The starting design is a helical minibinder of 67 residues, set against a DUF3127 domain-containing protein.

Target sequence: MEIKGRVVANLGVQKGRSKAGNEWSKATVVVEYGDQYPKKIALDNMKNADSFGALEVGTEGTFHIEVESREFNGRWYTSVNCWKWETTQQAPAQPVQQPVYQQTQAPKDDMGDPLPF

Starting binder: LEALIRRYDRAFQRAETFRALKRAYDRNFRDLARLAPEIGPEAADEVHRELELMYYARYNEIARRQQ

The predicted pose of the binder on its target:
């Protein structure tokens, strides 16, 4: 599945530790897509998180995603994993917008890449 | 609950490929879903969250080894 859009936020590489003591990391990038009614979608990457988390705001490209949901305990969890991306052009970065928001949003799409089936 | 999490962690740690990791995840997920009524919904949700984090961590390690 492909999304053609523009990076509007980059949450960077997020890190944490499981209760079993294992360190994990992932990068999250928000892409805006659509023509008349733009929508935003948060994309995760764990395999190449440093490269994904380095994408500049304003980058336009094609993002290849895998979307999967699983039900647990009466609740549906959706993951959106970007496994490949191609930049088609780089718009000039907006030089004045560097807000530092380090916010982990745990409830949605924090599951890793769905394995290729 | 700590013993259950540790048991699941051992299964993830044996996975050396993305395919083996997927199989370990699916097995642990099914086992937890079966146990959820016995341990209660709050504990089941906590362990479910920990499965996801353990999966992320092992995925990172396998991906690093392939570089």
């Amino acid at each position: 599945m492909e999304i053609k859009g523009r990076v509007v936020a980059n949450l960077g590489v997020q890190k944490g530790r499981s209760k079993a003591g294992n360190e994990w990391s992932k990068a999250t990038v928000v892409v805006e897509y659509g023509d008349q009614y733009p929508k935003k979608i948060a994309l995760d990457n764990m395999k190449n998180a440093d490269s994904f988390g380095a994408l500049e705001v304003g980058t336009e490209g094609t993002f290849h995603i895998e979307v999967e949901s699983r039900e647990f305990n009466g609740r549906w969890y959706t993951s959106v994993n970007c496994w490949k991306w191609e930049t088609t052009q780089q718009a000039p970065a907006q030089p004045v917008q560097q807000p530092v928001y380090q916010q982990t949003q745990a409830p949605k799409d924090d599951m890793g890449d769905p394995l290729p089936f | 609950l700590e013993a259950l999490i540790r048991r699941y962690d051992r299964a993830f740690q044996r996975a050396e490929t993305f395919r083996a990791l997927k199989r370990a995840y699916d097995r642990n997920f099914r086992d937890l879903a079966r146990l959820a009524p016995e341990i209660g919904p709050e504990a089941a949700d906590e362990v479910h969250r920990e499965l996801e984090l353990m999966y992320y961590a092992r995925y990172n390690e396998i991906a690093r080894r392939q570089q």

The binder's second and third helices make most of the contacts. Its Phe29, Leu32, Ala44 and His48 gather around the target's Phe72, while its Leu53, Tyr56 and Ala57 rest against the target's Trp24. Every structure and outcome here is computed, and none is measured. All edits are to the binder, and the starting design is the first lead.

## Positions 9, 22 and 53

What does changing aspartate 9 to tyrosine, lysine 22 to arginine and leucine 53 to asparagine do to the complex? It is predicted to weaken it. The mutant has no reliable pose, so the cause is uncertain. Arginine keeps a positive charge where Lys22 sat near the target's Arg70, and asparagine replaces a leucine that lay against the target's Ser18 and Trp24.

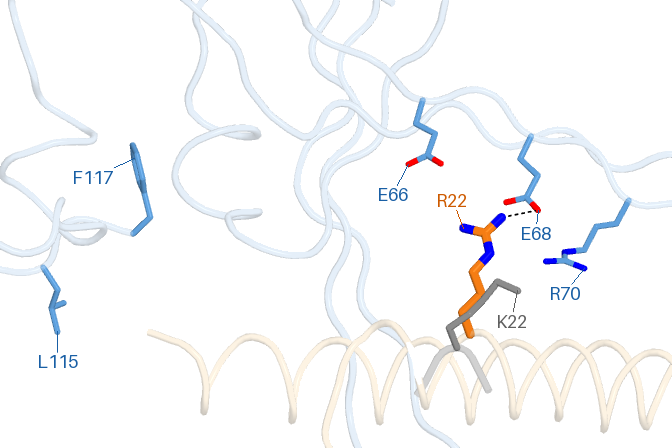
Lysine 22 to arginine near the target's Glu68 and Arg70, with the old side chain gray, the new one orange and target residues blue. Here and below, any dashes link polar atoms that lie close in one sampled model; the description keeps to bonds found in a majority of the models.

## Position 33

How does alanine 33 to lysine stack up against the current lead? It comes out ahead in predicted binding. Alanine only grazed the target's Phe72. Lysine lies against that ring, forms a salt bridge with the target's Glu71 and hydrogen-bonds to its backbone. A long, greasy stem with a charged tip seems well suited to these neighbours, and the edit is kept.

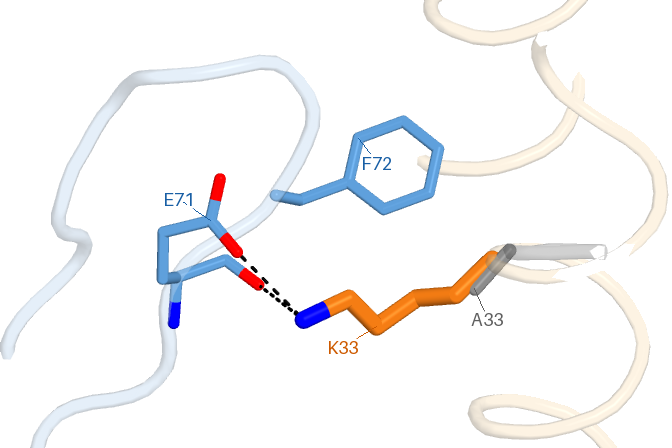
Alanine 33 to lysine beside the target's Glu71 and Phe72.

## Positions 32, 50 and 57

What follows from leucine 32 to histidine, glutamate 50 to aspartate and alanine 57 to isoleucine? Predicted binding drops sharply, and the placement becomes uncertain. The originals touched the target's Phe72, Lys19 and Asn22/Trp24, respectively. Added polarity, shorter reach or extra bulk could each be responsible.

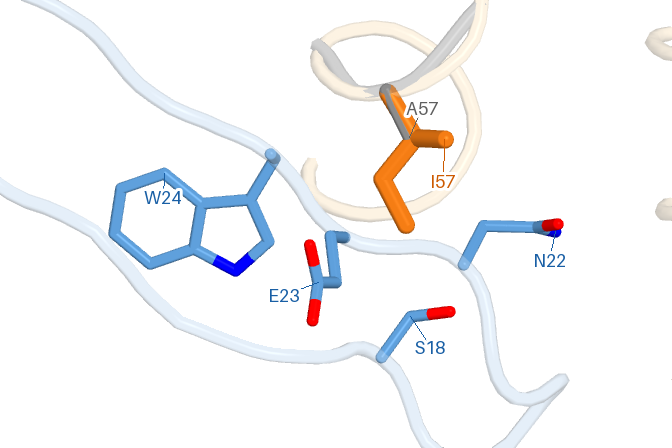
Alanine 57 to isoleucine, overlaid on the earlier pose, near the target's Asn22 and Trp24.

## Position 50

Is binding better or worse with glutamate 50 to tyrosine? Much worse, in a prediction that yields no dependable pose. Glutamate lay along the target's Lys19 and hydrogen-bonded to its backbone. A bulky, uncharged ring probably cannot reproduce that fit.

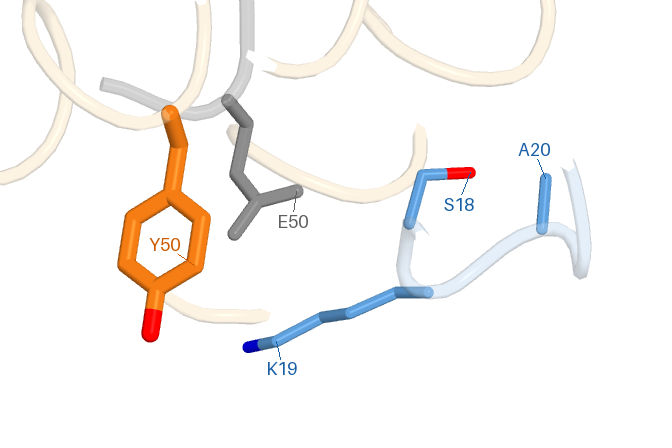
Glutamate 50 to tyrosine by the target's Ser18, Lys19 and Ala20.

## Positions 48, 53 and 56

Is it favourable to change histidine 48 to phenylalanine, leucine 53 to aspartate and tyrosine 56 to lysine? Yes, predicted binding improves. Phe48 keeps histidine's contacts with the target's Phe72 and Tyr77, using a more hydrophobic ring. Asp53 stays against the target's Ser18 and Trp24 and adds a hydrogen bond to the tryptophan. Lys56 retains the target's Trp24 and Met46, while trading contact with Lys26 for Phe117.

The target's Arg70 also changes partners, leaving the binder's Asp26 for its Glu52 and hydrogen-bonding to its Tyr25. No single edit can take the credit, and all three carry forward.

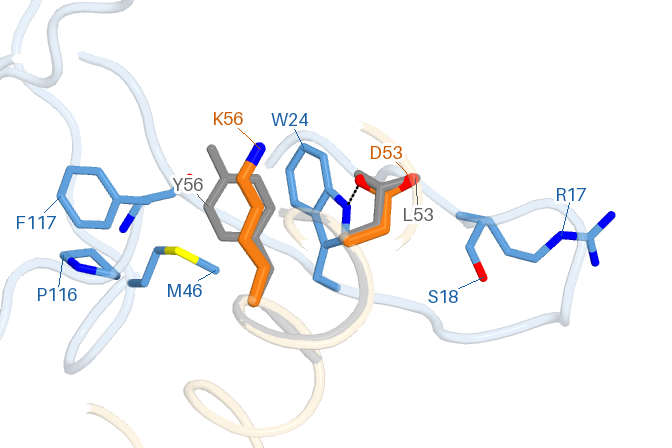
Tyrosine 56 to lysine and leucine 53 to aspartate near the target's Ser18, Trp24 and Phe117, with the old binder overlaid on the new pose.

## Positions 53, 56 and 63

Does a mutant with aspartate 53 to serine, lysine 56 to arginine and alanine 63 to asparagine at least match the current lead? No, it is predicted to fall far short. Ser53 loses the target's Trp24, while Arg56 loses the target's Phe117 and brings positive charge near its Lys26. Asn63 gains a hydrogen bond to the backbone of the target's Lys47, apparently too little to compensate.

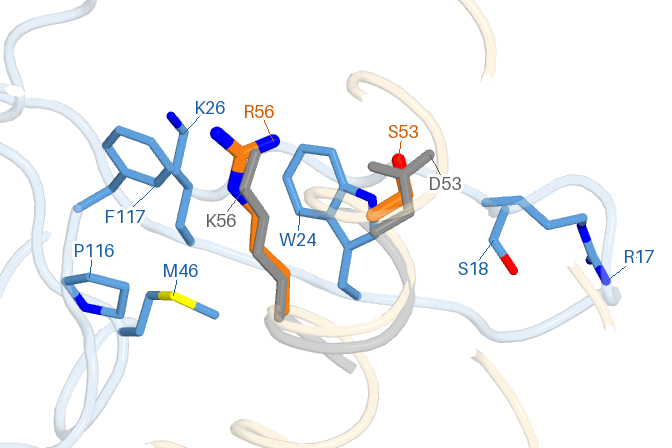
Lysine 56 to arginine and aspartate 53 to serine near the target's Trp24, Lys26 and Phe117.

## Positions 1 and 54

What do leucine 1 to glycine and methionine 54 to glutamate do to the complex? They strengthen it in the model. Methionine only brushed the target's Asn22, whereas glutamate hydrogen-bonds to both Asn22 and Ser18, a natural match for those polar side chains. Position 1 has no lasting target contact either way, so Glu54 is the likelier cause, though it is not tested alone. Both edits join the lead.

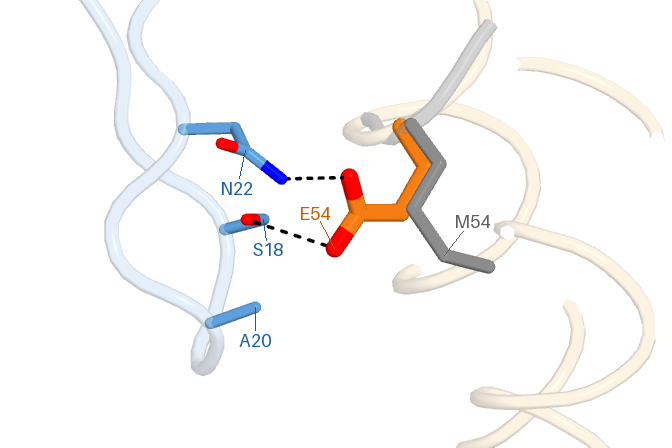
Methionine 54 to glutamate beside the target's Ser18 and Asn22.

## Positions 25, 50 and 54

How do tyrosine 25 to glutamate, glutamate 50 to glutamine and glutamate 54 to serine compare with the current lead? The mutant lands far behind in predicted binding. Glu25 turns a hydrogen bond with the target's Arg70 into a salt bridge but gives up the target's Phe117. Gln50 and Ser54 lose the hydrogen bonds to the target's Lys19, Ser18 and Asn22, which may outweigh the new charge pair.

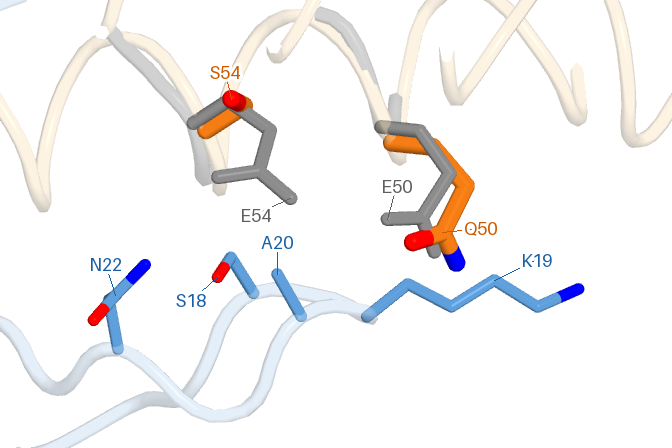
Glutamate 54 to serine and glutamate 50 to glutamine near the target's Ser18, Lys19 and Asn22.

## Position 63

What does alanine 63 to serine mean for binding? It is predicted to stay about the same. Both small side chains rest against the target's Lys47, and the hydroxyl adds no hydrogen bond to the target. The lead keeps alanine.

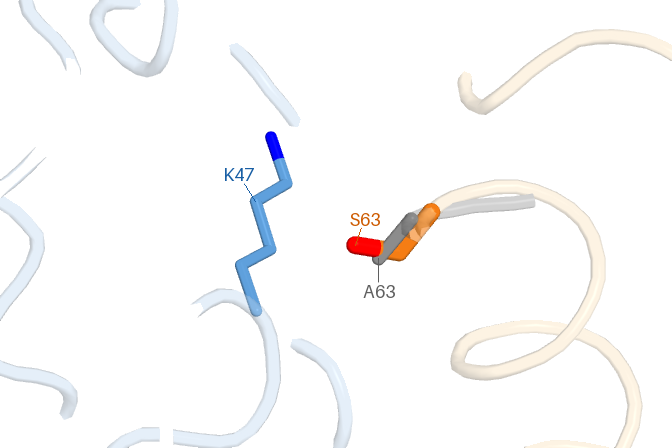
Alanine 63 to serine next to the target's Lys47.

## Positions 29, 52 and 59

Is binding better or worse with phenylalanine 29 to methionine, glutamate 52 to lysine and tyrosine 59 to glutamate? Far worse as modelled, with no settled pose. The edits remove a ring from the target's Arg70 and Phe72, reverse the charge paired with that arginine, and take another ring from the target's Met46, Lys47, Leu115 and Pro116. Any of these could hurt.

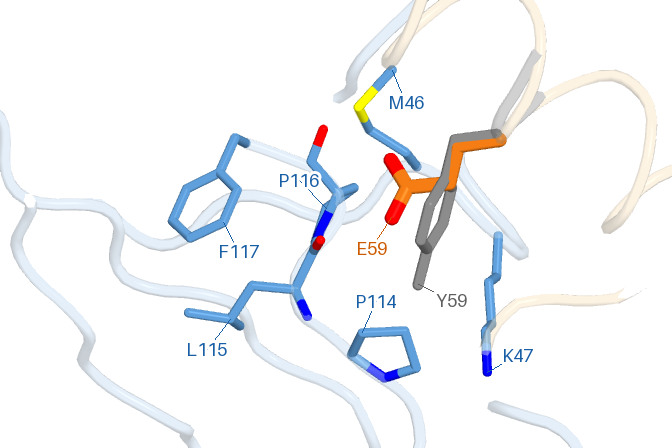
Tyrosine 59 to glutamate, overlaid on the earlier pose, near the target's Met46, Lys47 and Pro116.

## Positions 33, 48 and 56

Is it favourable to change lysine 33 to alanine, phenylalanine 48 to histidine and lysine 56 to tyrosine? No, predicted binding suffers badly and the pose is unreliable. These reversions remove Lys33's bonds to the target's Glu71 and alter the packing at its Phe72 and Trp24. The starting design had all three residues, so their value may depend on the surrounding sequence.

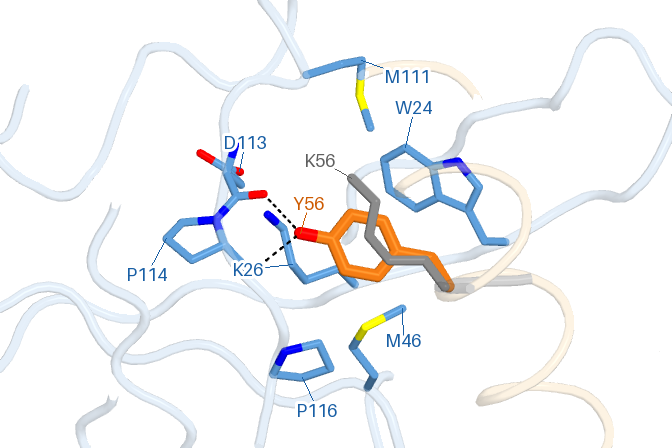
Lysine 56 to tyrosine near the target's Trp24, Lys26 and Met46.

## Positions 22, 38 and 48

Can lysine 22 to asparagine, glutamate 38 to arginine and phenylalanine 48 to leucine match the current lead? No, the prediction is far poorer. Asn22 loses the salt bridge that lysine now makes with the target's Glu68, along with contact at Pro114. Leu48 still reaches the target's Phe72 but misses Tyr77, perhaps for lack of a broad ring. Position 38 stays off the interface.

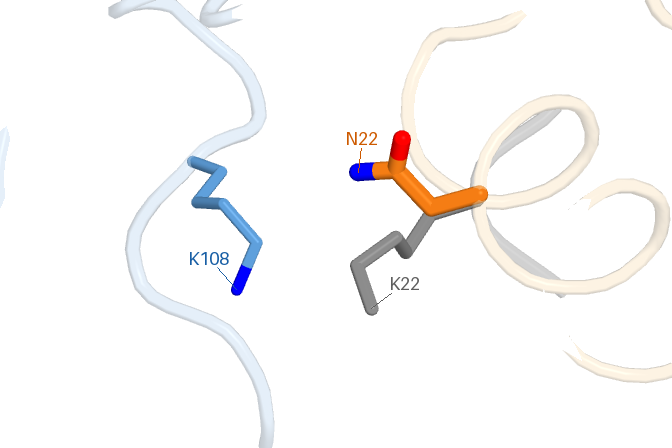
Lysine 22 to asparagine near the target's Lys108, with the old binder overlaid on the new pose.

## Positions 32, 48 and 53

What do leucine 32 to serine, phenylalanine 48 to lysine and aspartate 53 to glutamate do to the complex? They are expected to weaken it greatly, and no clear pose emerges. Two hydrophobic partners of the target's Phe72 become polar, a plausible cause. The longer acid at 53 might also disturb the hydrogen bond to the target's Trp24.

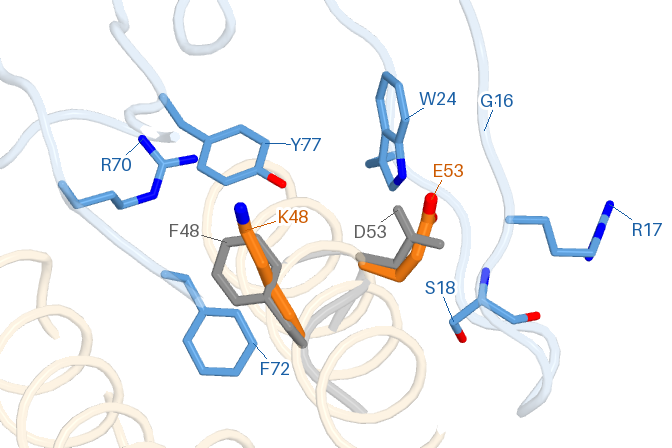
Phenylalanine 48 to lysine and aspartate 53 to glutamate, overlaid on the earlier pose, near the target's Trp24, Phe72 and Tyr77.

## Position 57

How does alanine 57 to isoleucine fare alone against the current lead? It falls far behind in predicted binding. Isoleucine keeps the target's Asn22 and even adds Trp24, but the binder's Phe18 loses the target's Asp113 and Pro114, and its Lys22 loses the target's Glu68. The branched side chain may push the partners out of register.

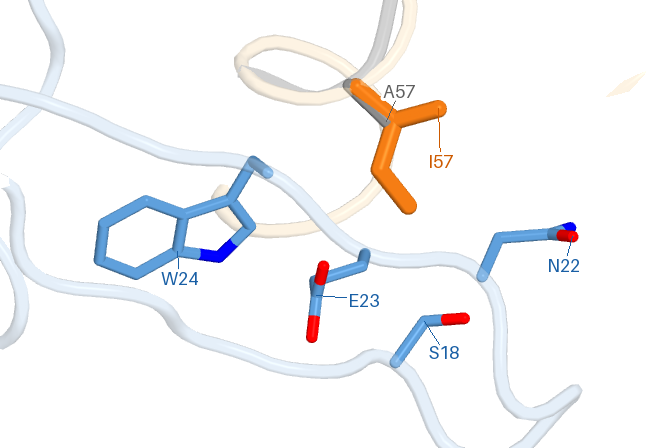
Alanine 57 to isoleucine near the target's Asn22 and Trp24, with the old binder overlaid on the new pose.

## Positions 25 and 60

What follows from tyrosine 25 to leucine and asparagine 60 to serine? Computed binding is much reduced. Leu25 still touches the target's Phe117 but cannot hydrogen-bond to its Arg70. Asn60 bridged the backbones of the target's Ser25 and Met46, and the shorter serine reaches only Ser25. The salt bridge from the binder's Glu52 to the target's Arg70 also goes.

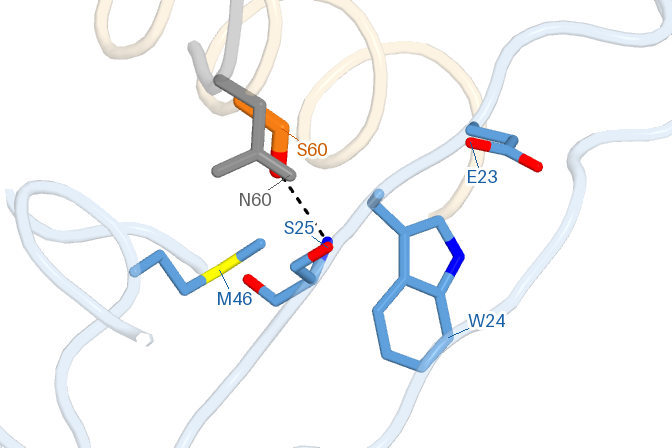
Asparagine 60 to serine near the target's Trp24, Ser25 and Met46.

## Position 49

Is binding better or worse with arginine 49 to glutamate? Neither, as the prediction barely moves. Neither side chain holds a contact with the target, which probably explains why reversing the charge matters so little. Arginine stays.

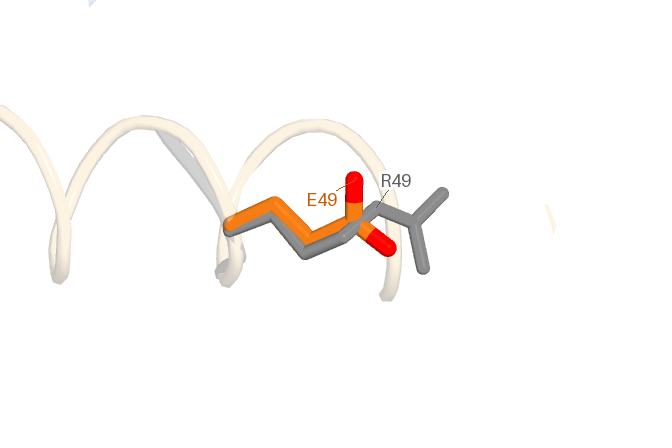
Arginine 49 to glutamate, with no target residue close enough to draw.

## Positions 9, 48 and 53

Is it favourable to change aspartate 9 to glutamine, phenylalanine 48 to tryptophan and aspartate 53 to tyrosine? No, predicted binding is far worse, with no trustworthy pose. Asp9 only skimmed the target's Asn22, so suspicion falls on the larger rings. They may crowd the target's Phe72 and Tyr77 at one site and its Ser18 and Trp24 at the other.

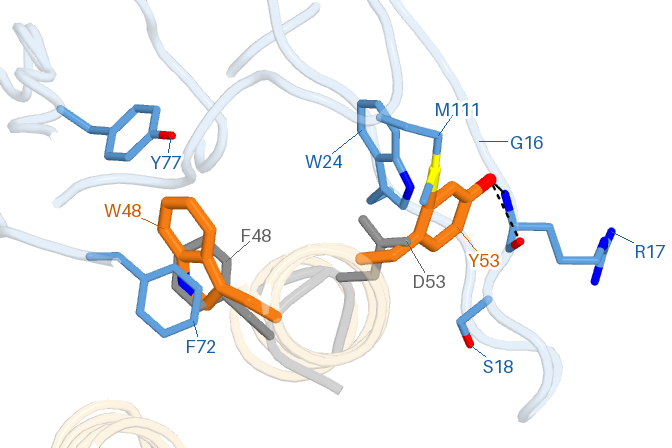
Aspartate 53 to tyrosine and phenylalanine 48 to tryptophan near the target's Ser18, Trp24, Phe72 and Tyr77.

## What the target wants

The best design carries Gly1, Lys33, Phe48, Asp53, Glu54 and Lys56. Its modelled interface is confident, and its predicted binding far exceeds that of the start.

Final binder: GEALIRRYDRAFQRAETFRALKRAYDRNFRDLKRLAPEIGPEAADEVFRELEDEYKARYNEIARRQQ

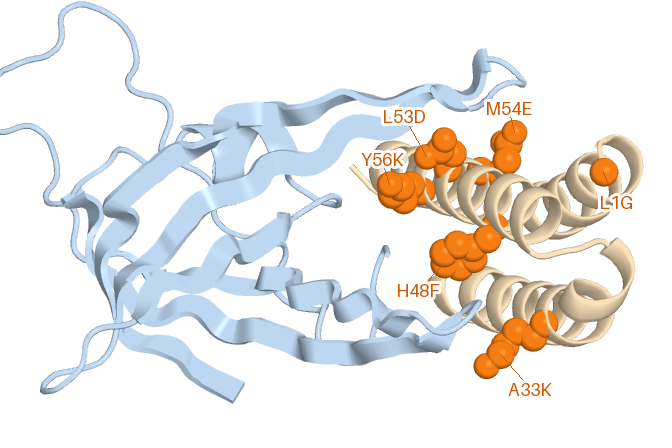
The final complex, with the target pale blue, the binder pale orange and side chains that differ from the start as orange spheres.

The predictions favor hydrophobic cover for the target's Phe72 from the binder's Phe29, Leu32 and Phe48, with Lys33 alongside to pair with the target's Glu71. Along the target's stretch from Ser18 to Trp24, they favor hydrogen-bonding acids at binder positions 50, 53 and 54. The binder's Tyr25 and Glu52 hold the target's Arg70, and its Lys22 pairs with the target's Glu68. The binder's Lys56 and Tyr59 lie against the target's Met46 and tail, while its Asn60 bonds to the target's backbone.

The clearest things to avoid are tyrosine at binder position 50 and isoleucine at 57, since each is predicted to do great harm alone. Combined edits also argue, less directly, against polar residues facing the target's Phe72 and against resizing the binder's Phe48 or Asp53. Binder position 49 tolerates a charge reversal, and 63 accepts either alanine or serine.